# Shaping an antibody Fv against a DUF551 domain-containing protein

Our target is a DUF551 domain-containing protein, or possibly one domain of it: MSDWQDIATAPLDGTEILLASIGQTFDGVPVPPRVTLGHYTVGDELLRDAGDCGGACRCPEYEEIEPFWMSWDGGFTDENPPTHWQPLPAPPTE

Our starting binder is an antibody Fv: VH: QVQLVQSGAEVKKPGASVKVSCKASGYTFTAKNIHWVRQAPGQGLEWMGYIFPKYGLAKYNEKFKGKATMTSDTSASTAYMELSSLRSDDTAVYYCARIDGGFKGALGYWGQGTTVTVSS VL: DIVMTQSPSTLSASVGDRVTITCKASQSILDSLAWYQQKPGKAPKLLISDASTLQSGVPSRFSGSGSGTEFTLTISSLQPDDFATYFCQQAITFVMTFGQGTKLEIK

Folding the sequences together gives this model.
């Protein structure tokens, strides 16, 4: 696609963008291509409840998750990481 | 055959909490977000947030931070939403929903809804 | 948050009428608009995604159009099964938002 950029240049600040993965074979299993709206996870998106800490963030009962690419329908994983991105299309001028 | 089946109606007193479940079938549970949407009586729809079950990671509409806690149990293919410190204005139908595979956020699959009534 | 404003709030019509419901966004959402139908006591049902894409199993009398900030849902010949509440929805930004709804009633 002529408008797609390498994922290495994508914003990592949580800006919503278009993400693409081109598909691959992972552990002998084909994983299909994927295009979706998404963002790089930031801030409190990176905390997973690892136990009961009374709802407080960053307590010993929370586990920090490594940043990853998230989308409305689910996160990207090692099986089919995003390879390309582009900004959201410009609004129509009608 | 994507199905989302929710737990039954709940009646609670102010100050209590409630945990609504959403059991998923017909797809790989860990691969997709489960969204939560509420509808107060006679009102429109409000998006509350989602859970990504693979990492147990939730993202919330700011309006519901501190009110709602979204979790999942991957071994049971079930998402949960807990509402704390219930007030009468938390009375609503709560839906779980999933994107229909479109990249622009259309919710194609919905649970049947769970009515939560908060009354003294 | 992007505010989605529907008009009219209530619409009275007869079977066979052509009806149009409008949804305006407070800023451009490109074509990232969905339409839902909801009957009392039921979950919303997705009718249209991406402003104009009709979902499988939805009758062809339903159509959507628009882009940017103004969108329409049209029912070309109203049937008894179509009396319901209709919502629009955007998800171009993180906080997904819905219109307040349009109740379509029998005249």
């Amino acid at each position: 696609m002529s408008d797609w950029q390498d994922i290495a240049t994508a914003p990592l600040d949580g800006t919503e963008i278009l993400l693409a993965s081109i598909g691959q074979t992972f552990d002998g299993v084909p994983v299909p291509p994927r295009v979706t709206l998404g963002h790089y996870t930031v801030g409190d998106e990176l905390l997973r409840d690892a136990g009961d800490c009374g709802g407080a963030c960053r307590c010993p009962e929370y586990e920090e998750i490594e940043p990853f690419w998230m989308s409305w329908d689910g996160g990207f994983t090692d099986e089919n990481p995003p390879t390309h991105w582009q900004p959201l299309p410009a609004p129509p001028t009608e | 055959q994507v199905q989302l089946v929710q737990s039954g109606a709940e009646v609670k007193k102010p100050g209590a909490s409630v945990k609504v479940s959403c059991k998923a079938s017909g797809y790989t549970f860990t691969a997709k977000n489960i969204h939560w949407v509420r509808q107060a009586p006679g009102q429109g729809l409000e998006w509350m947030g989602y859970i990504f079950p693979k990492y147990g990671l939730a993202k919330y509409n700011e309006k519901f931070k501190g009110k709602a806690t979204m979790t999942s149990d991957t071994s049971a293919s079930t998402a949960y939403m807990e509402l704390s410190s219930l007030r009468s204005d938390d009375t609503a139908v709560y839906y779980c929903a999933r994107i229909d595979g479109g990249f622009k956020g259309a919710l194609g699959y919905w649970g049947q809804g769970t009515t939560v009534t908060v009354s003294s | 948050d992007i505010v989605m404003t529907q008009s009219p709030s209530t619409l009275s019509a007869s079977v066979g009428d052509r009806v149009t419901i409008t949804c305006k966004a407070s800023q451009s959402i490109l074509d990232s608009l969905a339409w839902y139908q909801q009957k009392p006591g039921k979950a919303p049902k997705l009718l249209i995604s991406d402003a104009s894409t009709l979902q499988s199993g939805v009758p062809s009398r339903f159509s959507g159009s628009g882009s940017g900030t103004e969108f329409t849902l049209t029912i070309s010949s109203l049937q008894p099964d179509d009396f319901a509440t209709y919502f629009c929805q955007q998800a171009i930004t993180f906080v997904m938002t819905f219109g307040q709804g349009t109740k379509l009633e029998i005249k």

Let's look at the site. Target Trp72 lies between the antibody's chains, surrounded by VH His35, VH Trp47, VH Tyr50, VH Ile99, VL Ala91 and VL Met96. CDR-H2 covers target Phe68 and Met70, VH lysines pair with target Glu45 and Asp73, and VL reaches target Leu88 and Pro89.

Binder residues always carry VH or VL, and unlabelled residues are the target's. Numbering runs sequentially along each chain. Each trial modifies the baseline, the best design so far. All structures and outcomes here are a structural model's predictions, plausible but untested by experiment.

## Trial 1: VH F52Y and VL A91G

VH Phe52 rests on Phe68, Met70, Gly74 and Gly75, while VL Ala91 touches Trp72 and hydrogen-bonds to it through its own backbone. With both mutations, the model finds binding less likely and offers no reliable pose. The added hydroxyl or the missing methyl could be responsible.

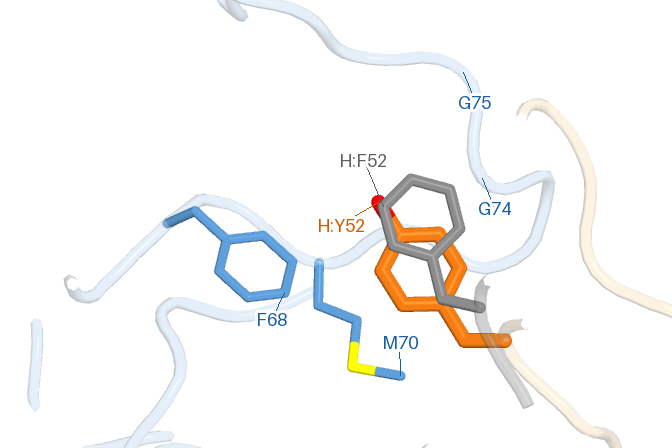
VH F52Y, with the old side chain gray, the new one orange, and target Phe68, Met70, Gly74 and Gly75 blue. Throughout, dashed lines are the polar contacts of just the one model drawn; the text goes by what most predictions agree on, which may be fewer bonds.

## Trial 2: VH Y50W

Here we enlarge VH Tyr50, which lies against Met70 and Trp72. By the model, this variant is far less likely to bind. Its placement is uncertain, but an indole may be too bulky beside Trp72.

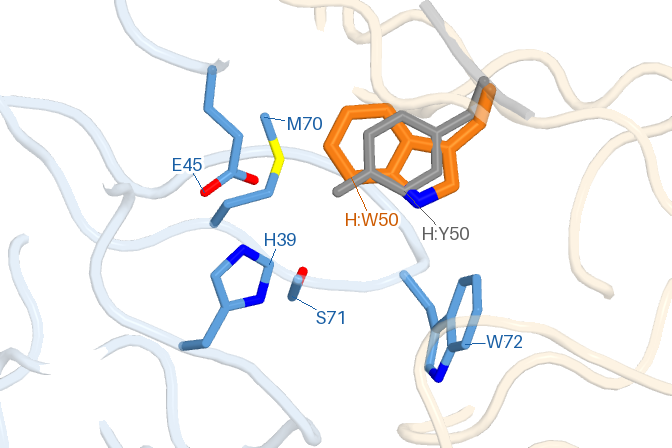
VH Y50W overlaid on the baseline pose, near Met70 and Trp72.

## Trial 3: VH L57D

Aspartate replaces VH Leu57, which touches Glu45, Ile65 and Phe68. Predicted binding becomes far less likely, with no dependable pose. Plausibly, we have removed hydrophobic contact while putting a negative charge beside Glu45.

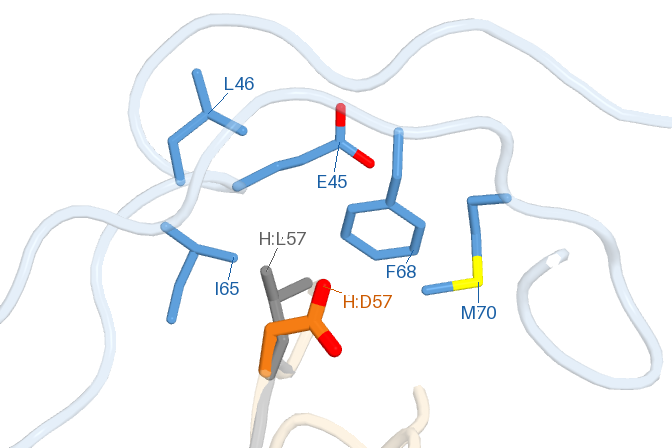
VH L57D overlaid on the baseline pose, near Glu45, Ile65 and Phe68.

## Trial 4: VH N33Y and VH F103L

VH Asn33 hydrogen-bonds to the backbone of Ser71, Trp72 and Asp73, whereas VH Phe103 only grazes Leu18, Val35, Thr36 and Leu37. The double mutant is less likely to bind, says the model, which cannot place it confidently. Tyrosine might disrupt those hydrogen bonds, though we cannot separate the two mutations.

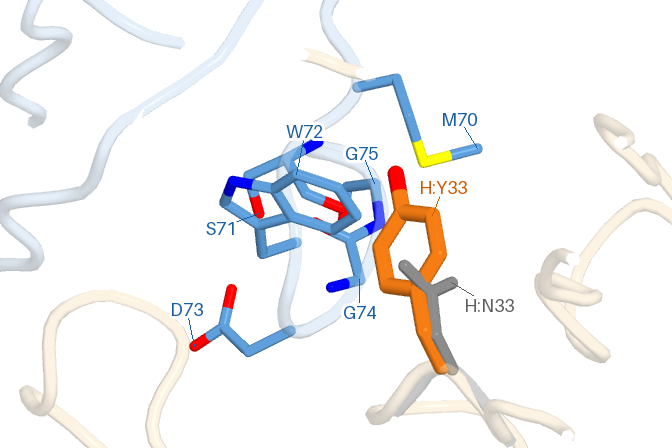
VH N33Y overlaid on the baseline pose, near Ser71, Trp72 and Asp73.

## Trial 5: VH G56W and VH K59N

VH Gly56 brushes Arg48, and VH Lys59 makes a hydrogen bond to His39 and a salt bridge to Glu45. Changing both lowers the modelled likelihood of binding and leaves the pose unresolved. Asparagine cannot keep the salt bridge, but tryptophan's bulk could also strain the loop.

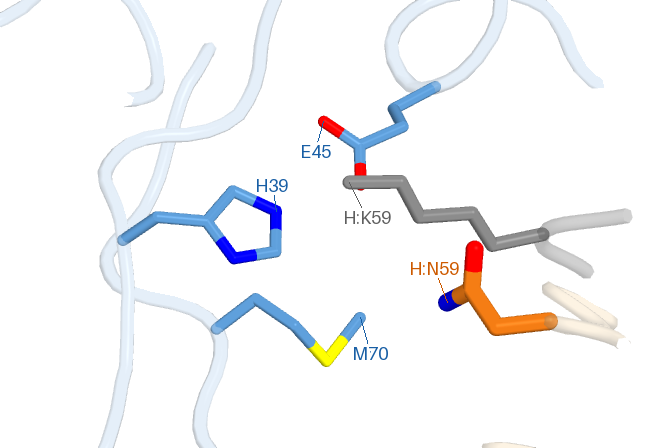
VH K59N with His39, Glu45 and Met70.

## Trial 6: VH I99K

In CDR-H3, VH Ile99 sits against Trp72 and Asp73. With lysine here, the model rates binding far less likely. No trustworthy pose emerges, but burying a charge beside Trp72 probably costs more than pairing with Asp73 could repay.

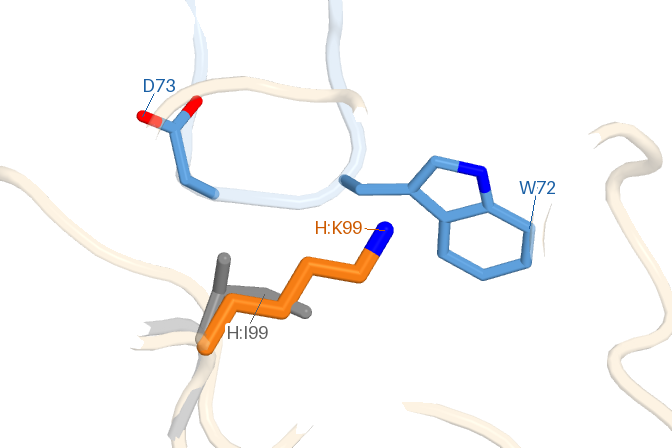
VH I99K overlaid on the baseline pose, near Trp72 and Asp73.

## Trial 7: VL L30P

Over in CDR-L1, VL Leu30 leans on Pro89. The proline variant is about as likely to bind, by the model, so the starting design remains our baseline. The proline makes no lasting target contact, while VH Leu57 picks up Arg48. This contact with Pro89 seems dispensable.

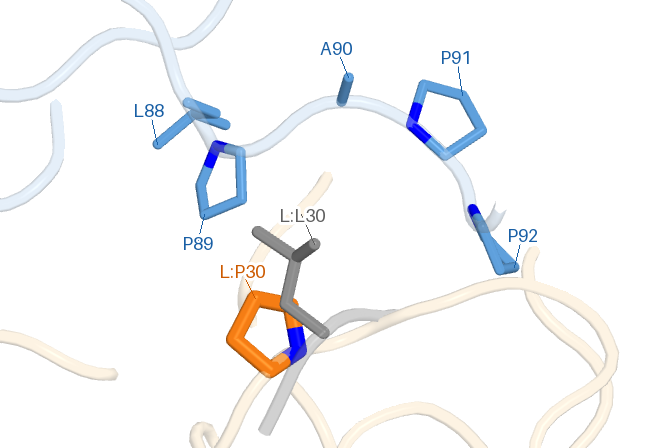
VL L30P with Leu88, Pro89 and Pro91.

## Trial 8: VH F103T and VL F94K

Both phenylalanines make only glancing contact: VH Phe103 with Leu18 and Val35 through Leu37, and VL Phe94 with Glu16 and Trp72. The model judges this variant more likely to bind, and both mutations enter the baseline.

VL Lys94 hydrogen-bonds to the Gly14 backbone and lies against Glu16 and His39, while VH Thr103 just skims Val35 and Thr36. Elsewhere, VL Ile92 gains Leu37, VH Lys59 loses its packing against His39, and VH Lys32 comes near the like-charged Arg34. Lysine plausibly suits the polar patch around Glu16, although either mutation could contribute.

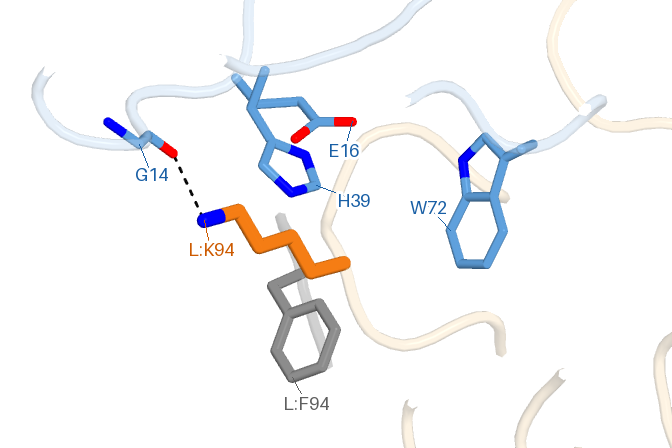
VL F94K with Gly14, Glu16, His39 and Trp72.

## Trial 9: VL K94R

Now arginine replaces VL Lys94, beside Gly14, Glu16 and His39. The predicted chance of binding hardly moves, and lysine stays. Arginine keeps those contacts and adds salt bridges to Glu16 and Glu45 and a hydrogen bond to His39. Either positive residue appears to serve, and extra contacts need not mean a better design.

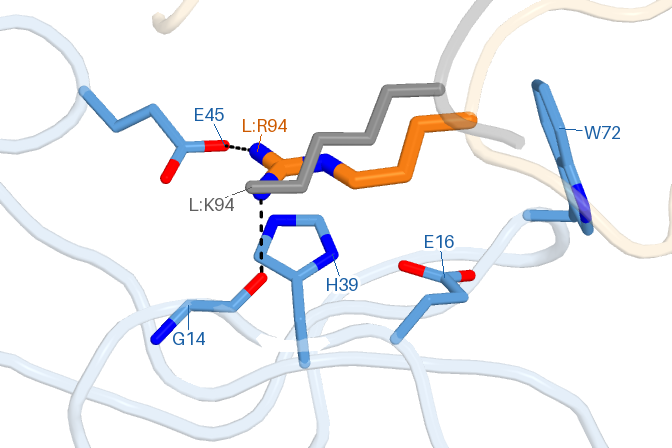
VL K94R with Gly14, Glu16, His39 and Glu45.

## Trial 10: VH F52I

We return to VH Phe52, which now touches Thr77 as well as Phe68, Met70, Gly74 and Gly75. Isoleucine makes binding far less likely in the model, with no settled pose. Hydrophobicity alone seems insufficient, perhaps because a flat ring fits over the glycines better than a branched chain.

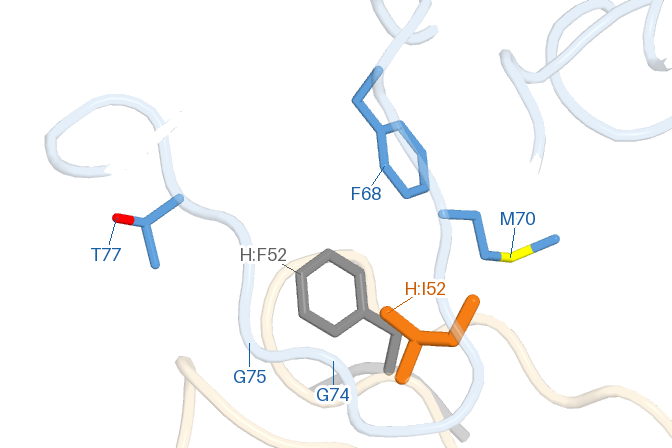
VH F52I with Phe68, Met70, Gly74, Gly75 and Thr77.

## Trial 11: VL K94Y

This time tyrosine takes the place of VL Lys94 against Gly14, Glu16 and His39. The variant is far less likely to bind, by the model, and its contacts cannot be read reliably. Taken with phenylalanine and arginine, this suggests a preference for a flexible, positive side chain over a ring.

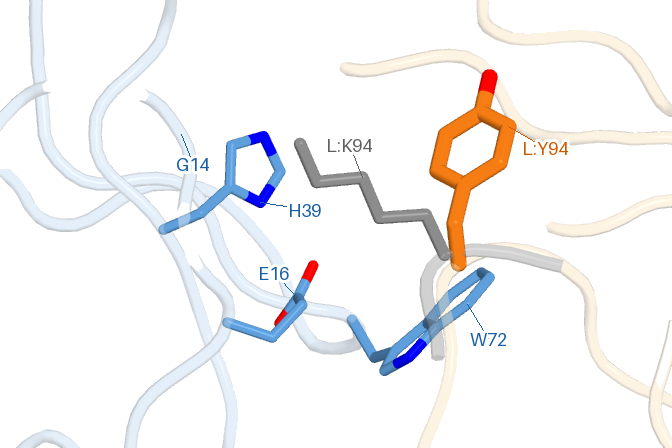
VL K94Y with Gly14, Glu16, His39 and Trp72.

## Trial 12: VH F52E

Glutamate replaces the VH Phe52 ring that covers Phe68, Met70, Gly74, Gly75 and Thr77. The model finds no convincing pose and considers binding far less likely. A charge probably sits poorly on this largely nonpolar surface and, as with isoleucine, the ring is gone.

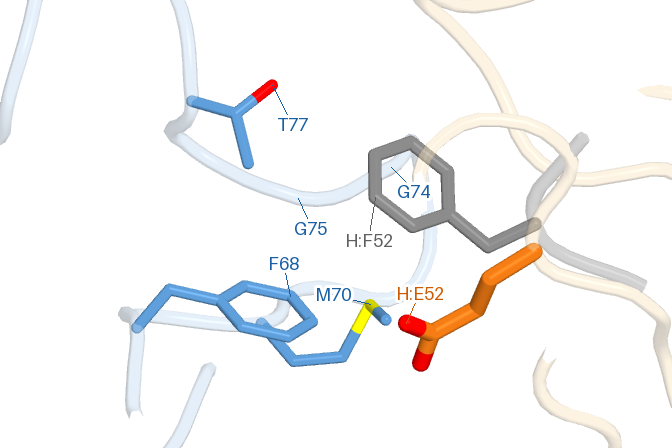
VH F52E overlaid on the baseline pose, near Phe68, Met70, Gly74 and Gly75.

## Trial 13: VL V95P

VL Val95, in CDR-L3, scarcely reaches Trp72. With proline, the design is predicted to be more likely to bind and becomes the baseline.

Proline's own contact is just as faint, but others shift. VL Gln27 reaches Pro91 and Pro92, VH Leu57 trades Phe68 for Met70, and VH Lys104 and VL Ile92 leave Leu37. These changes do not clearly explain the gain, though proline may steady a useful loop shape.

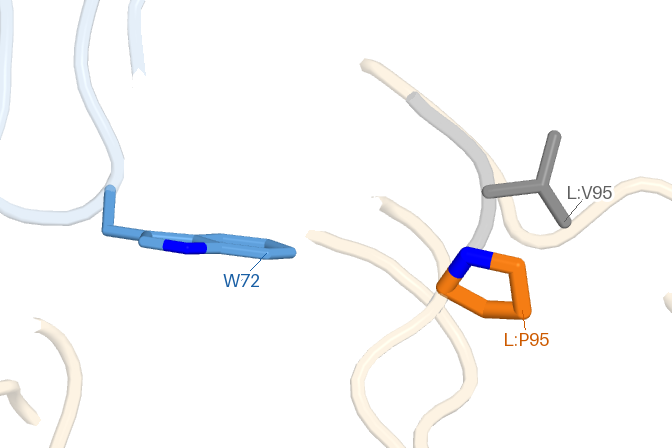
VL V95P with Trp72.

## Trial 14: VH K32Y

VH Lys32 forms a salt bridge with Asp73 while sitting near the positive Arg34. Tyrosine leaves the design less likely to bind, according to the model. It still touches Asp73, but without the charge pairing. VH Phe52 and VH Lys54 also lose Thr77, while VH Tyr55 gains Arg48. Those losses may outweigh any relief from repulsion.

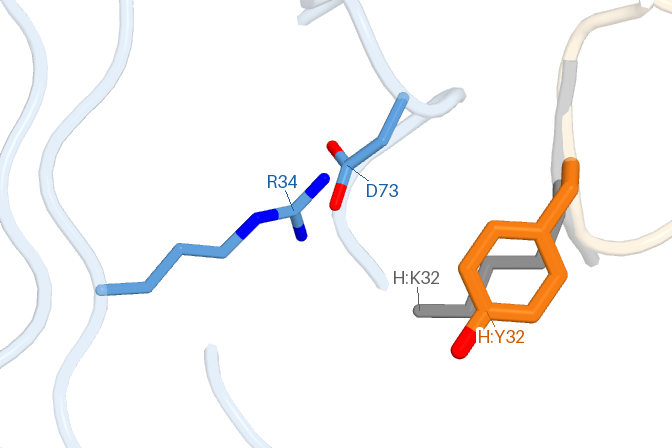
VH K32Y with Arg34 and Asp73.

## Trial 15: VL S32F

VL Ser32, in CDR-L1, has no consistent contact with the target. Phenylalanine raises the modelled likelihood of binding, and we carry it forward. Its ring settles against Leu18, Val35 and Thr36, probably covering a largely hydrophobic strand surface that serine is too short to reach.

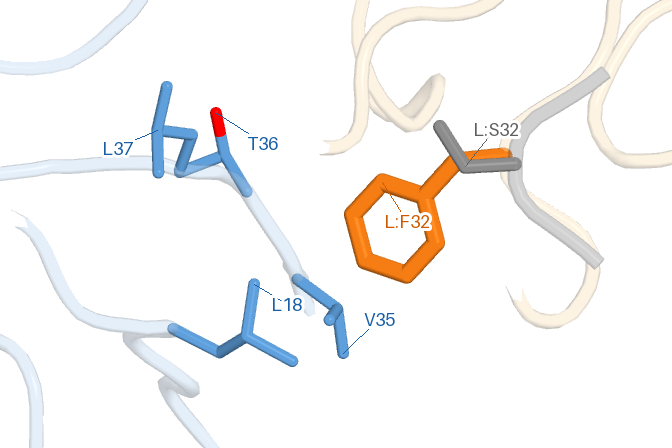
VL S32F with Leu18, Val35, Thr36 and Leu37.

## Trial 16: VH K32F and VH Y55W

VH Lys32 pairs with Asp73, and VH Tyr55 lies against Arg48, Ile65 and Phe68. By the model, binding is about equally likely after both mutations, so the baseline stands. Each new ring keeps its predecessor's neighbours, but the salt bridge disappears. Given trial 14, tryptophan may offset that loss, or phenylalanine may be better tolerated than tyrosine.

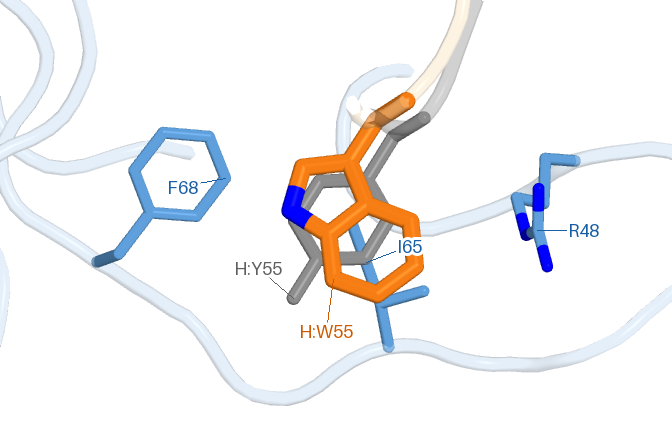
VH Y55W with Arg48, Ile65 and Phe68.

## Trial 17: VL A91W

VL Ala91 nestles against Trp72 and makes a backbone hydrogen bond to it. Tryptophan here is computed to make binding less likely. The hydrogen bond survives but the packing does not, while VL Phe32 loses Thr36 and VL Ile92 loses Leu18. The large ring probably disturbs the local fit.

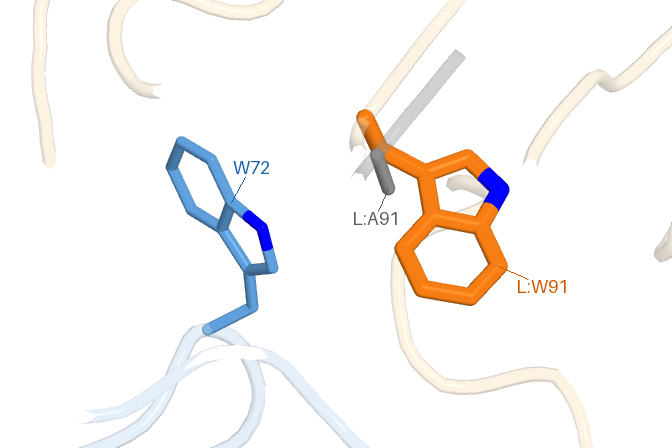
VL A91W with Trp72.

## Trial 18: VL M96F

VL Met96 also lines the pocket for Trp72. With phenylalanine, the model sees binding as far less likely. The ring still meets Trp72, and VH Asn33 gains packing there, but VH Lys32 no longer presses against Asp73, nor VL Lys94 against Glu16. A rigid ring may seat the target differently from pliable methionine.

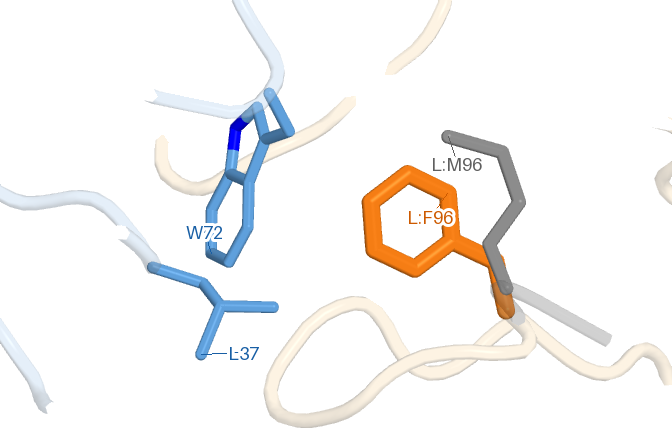
VL M96F with Leu37 and Trp72.

## The resulting design

The best design carries VH F103T, VL S32F, VL F94K and VL V95P: VH: QVQLVQSGAEVKKPGASVKVSCKASGYTFTAKNIHWVRQAPGQGLEWMGYIFPKYGLAKYNEKFKGKATMTSDTSASTAYMELSSLRSDDTAVYYCARIDGGTKGALGYWGQGTTVTVSS VL: DIVMTQSPSTLSASVGDRVTITCKASQSILDFLAWYQQKPGKAPKLLISDASTLQSGVPSRFSGSGSGTEFTLTISSLQPDDFATYFCQQAITKPMTFGQGTKLEIK

By the model, it is far more likely to bind than the start, and its interface is predicted with confidence. In this structure, VL Lys94 forms a salt bridge with Glu16 and touches Trp72.

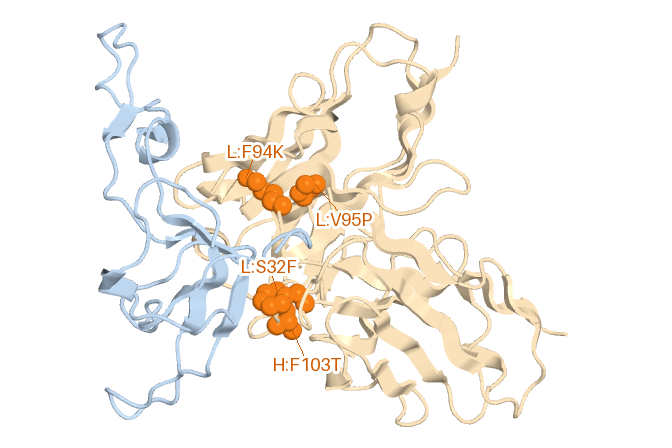
The whole complex, with the target pale blue, the binder pale orange, and side chains that differ from the start as orange spheres.

## What this target wants from a binder

The predictions favor a snug pocket around Trp72, with tyrosine at VH 50, hydrophobic isoleucine at VH 99, small alanine at VL 91 and flexible methionine at VL 96. VH Asn33 and VH His35 supply hydrogen bonds to the target backbone. Next door, around Phe68 and Met70, they favor a flat phenylalanine at VH 52 and a nonpolar leucine at VH 57.

Around that core, the preferred design matches positive side chains to acids: lysine or arginine at VL 94 for Glu16, lysine at VH 32 for Asp73 and, on less direct evidence, lysine at VH 59 for Glu45. It also places phenylalanine at VL 32 over Leu18 and Val35, and proline at VL 95.

What the predictions discourage is extra bulk or charge inside the Trp72 pocket, an acid at VH 52 or VH 57, loss of the ring at VH 52, and an aromatic residue at VL 94.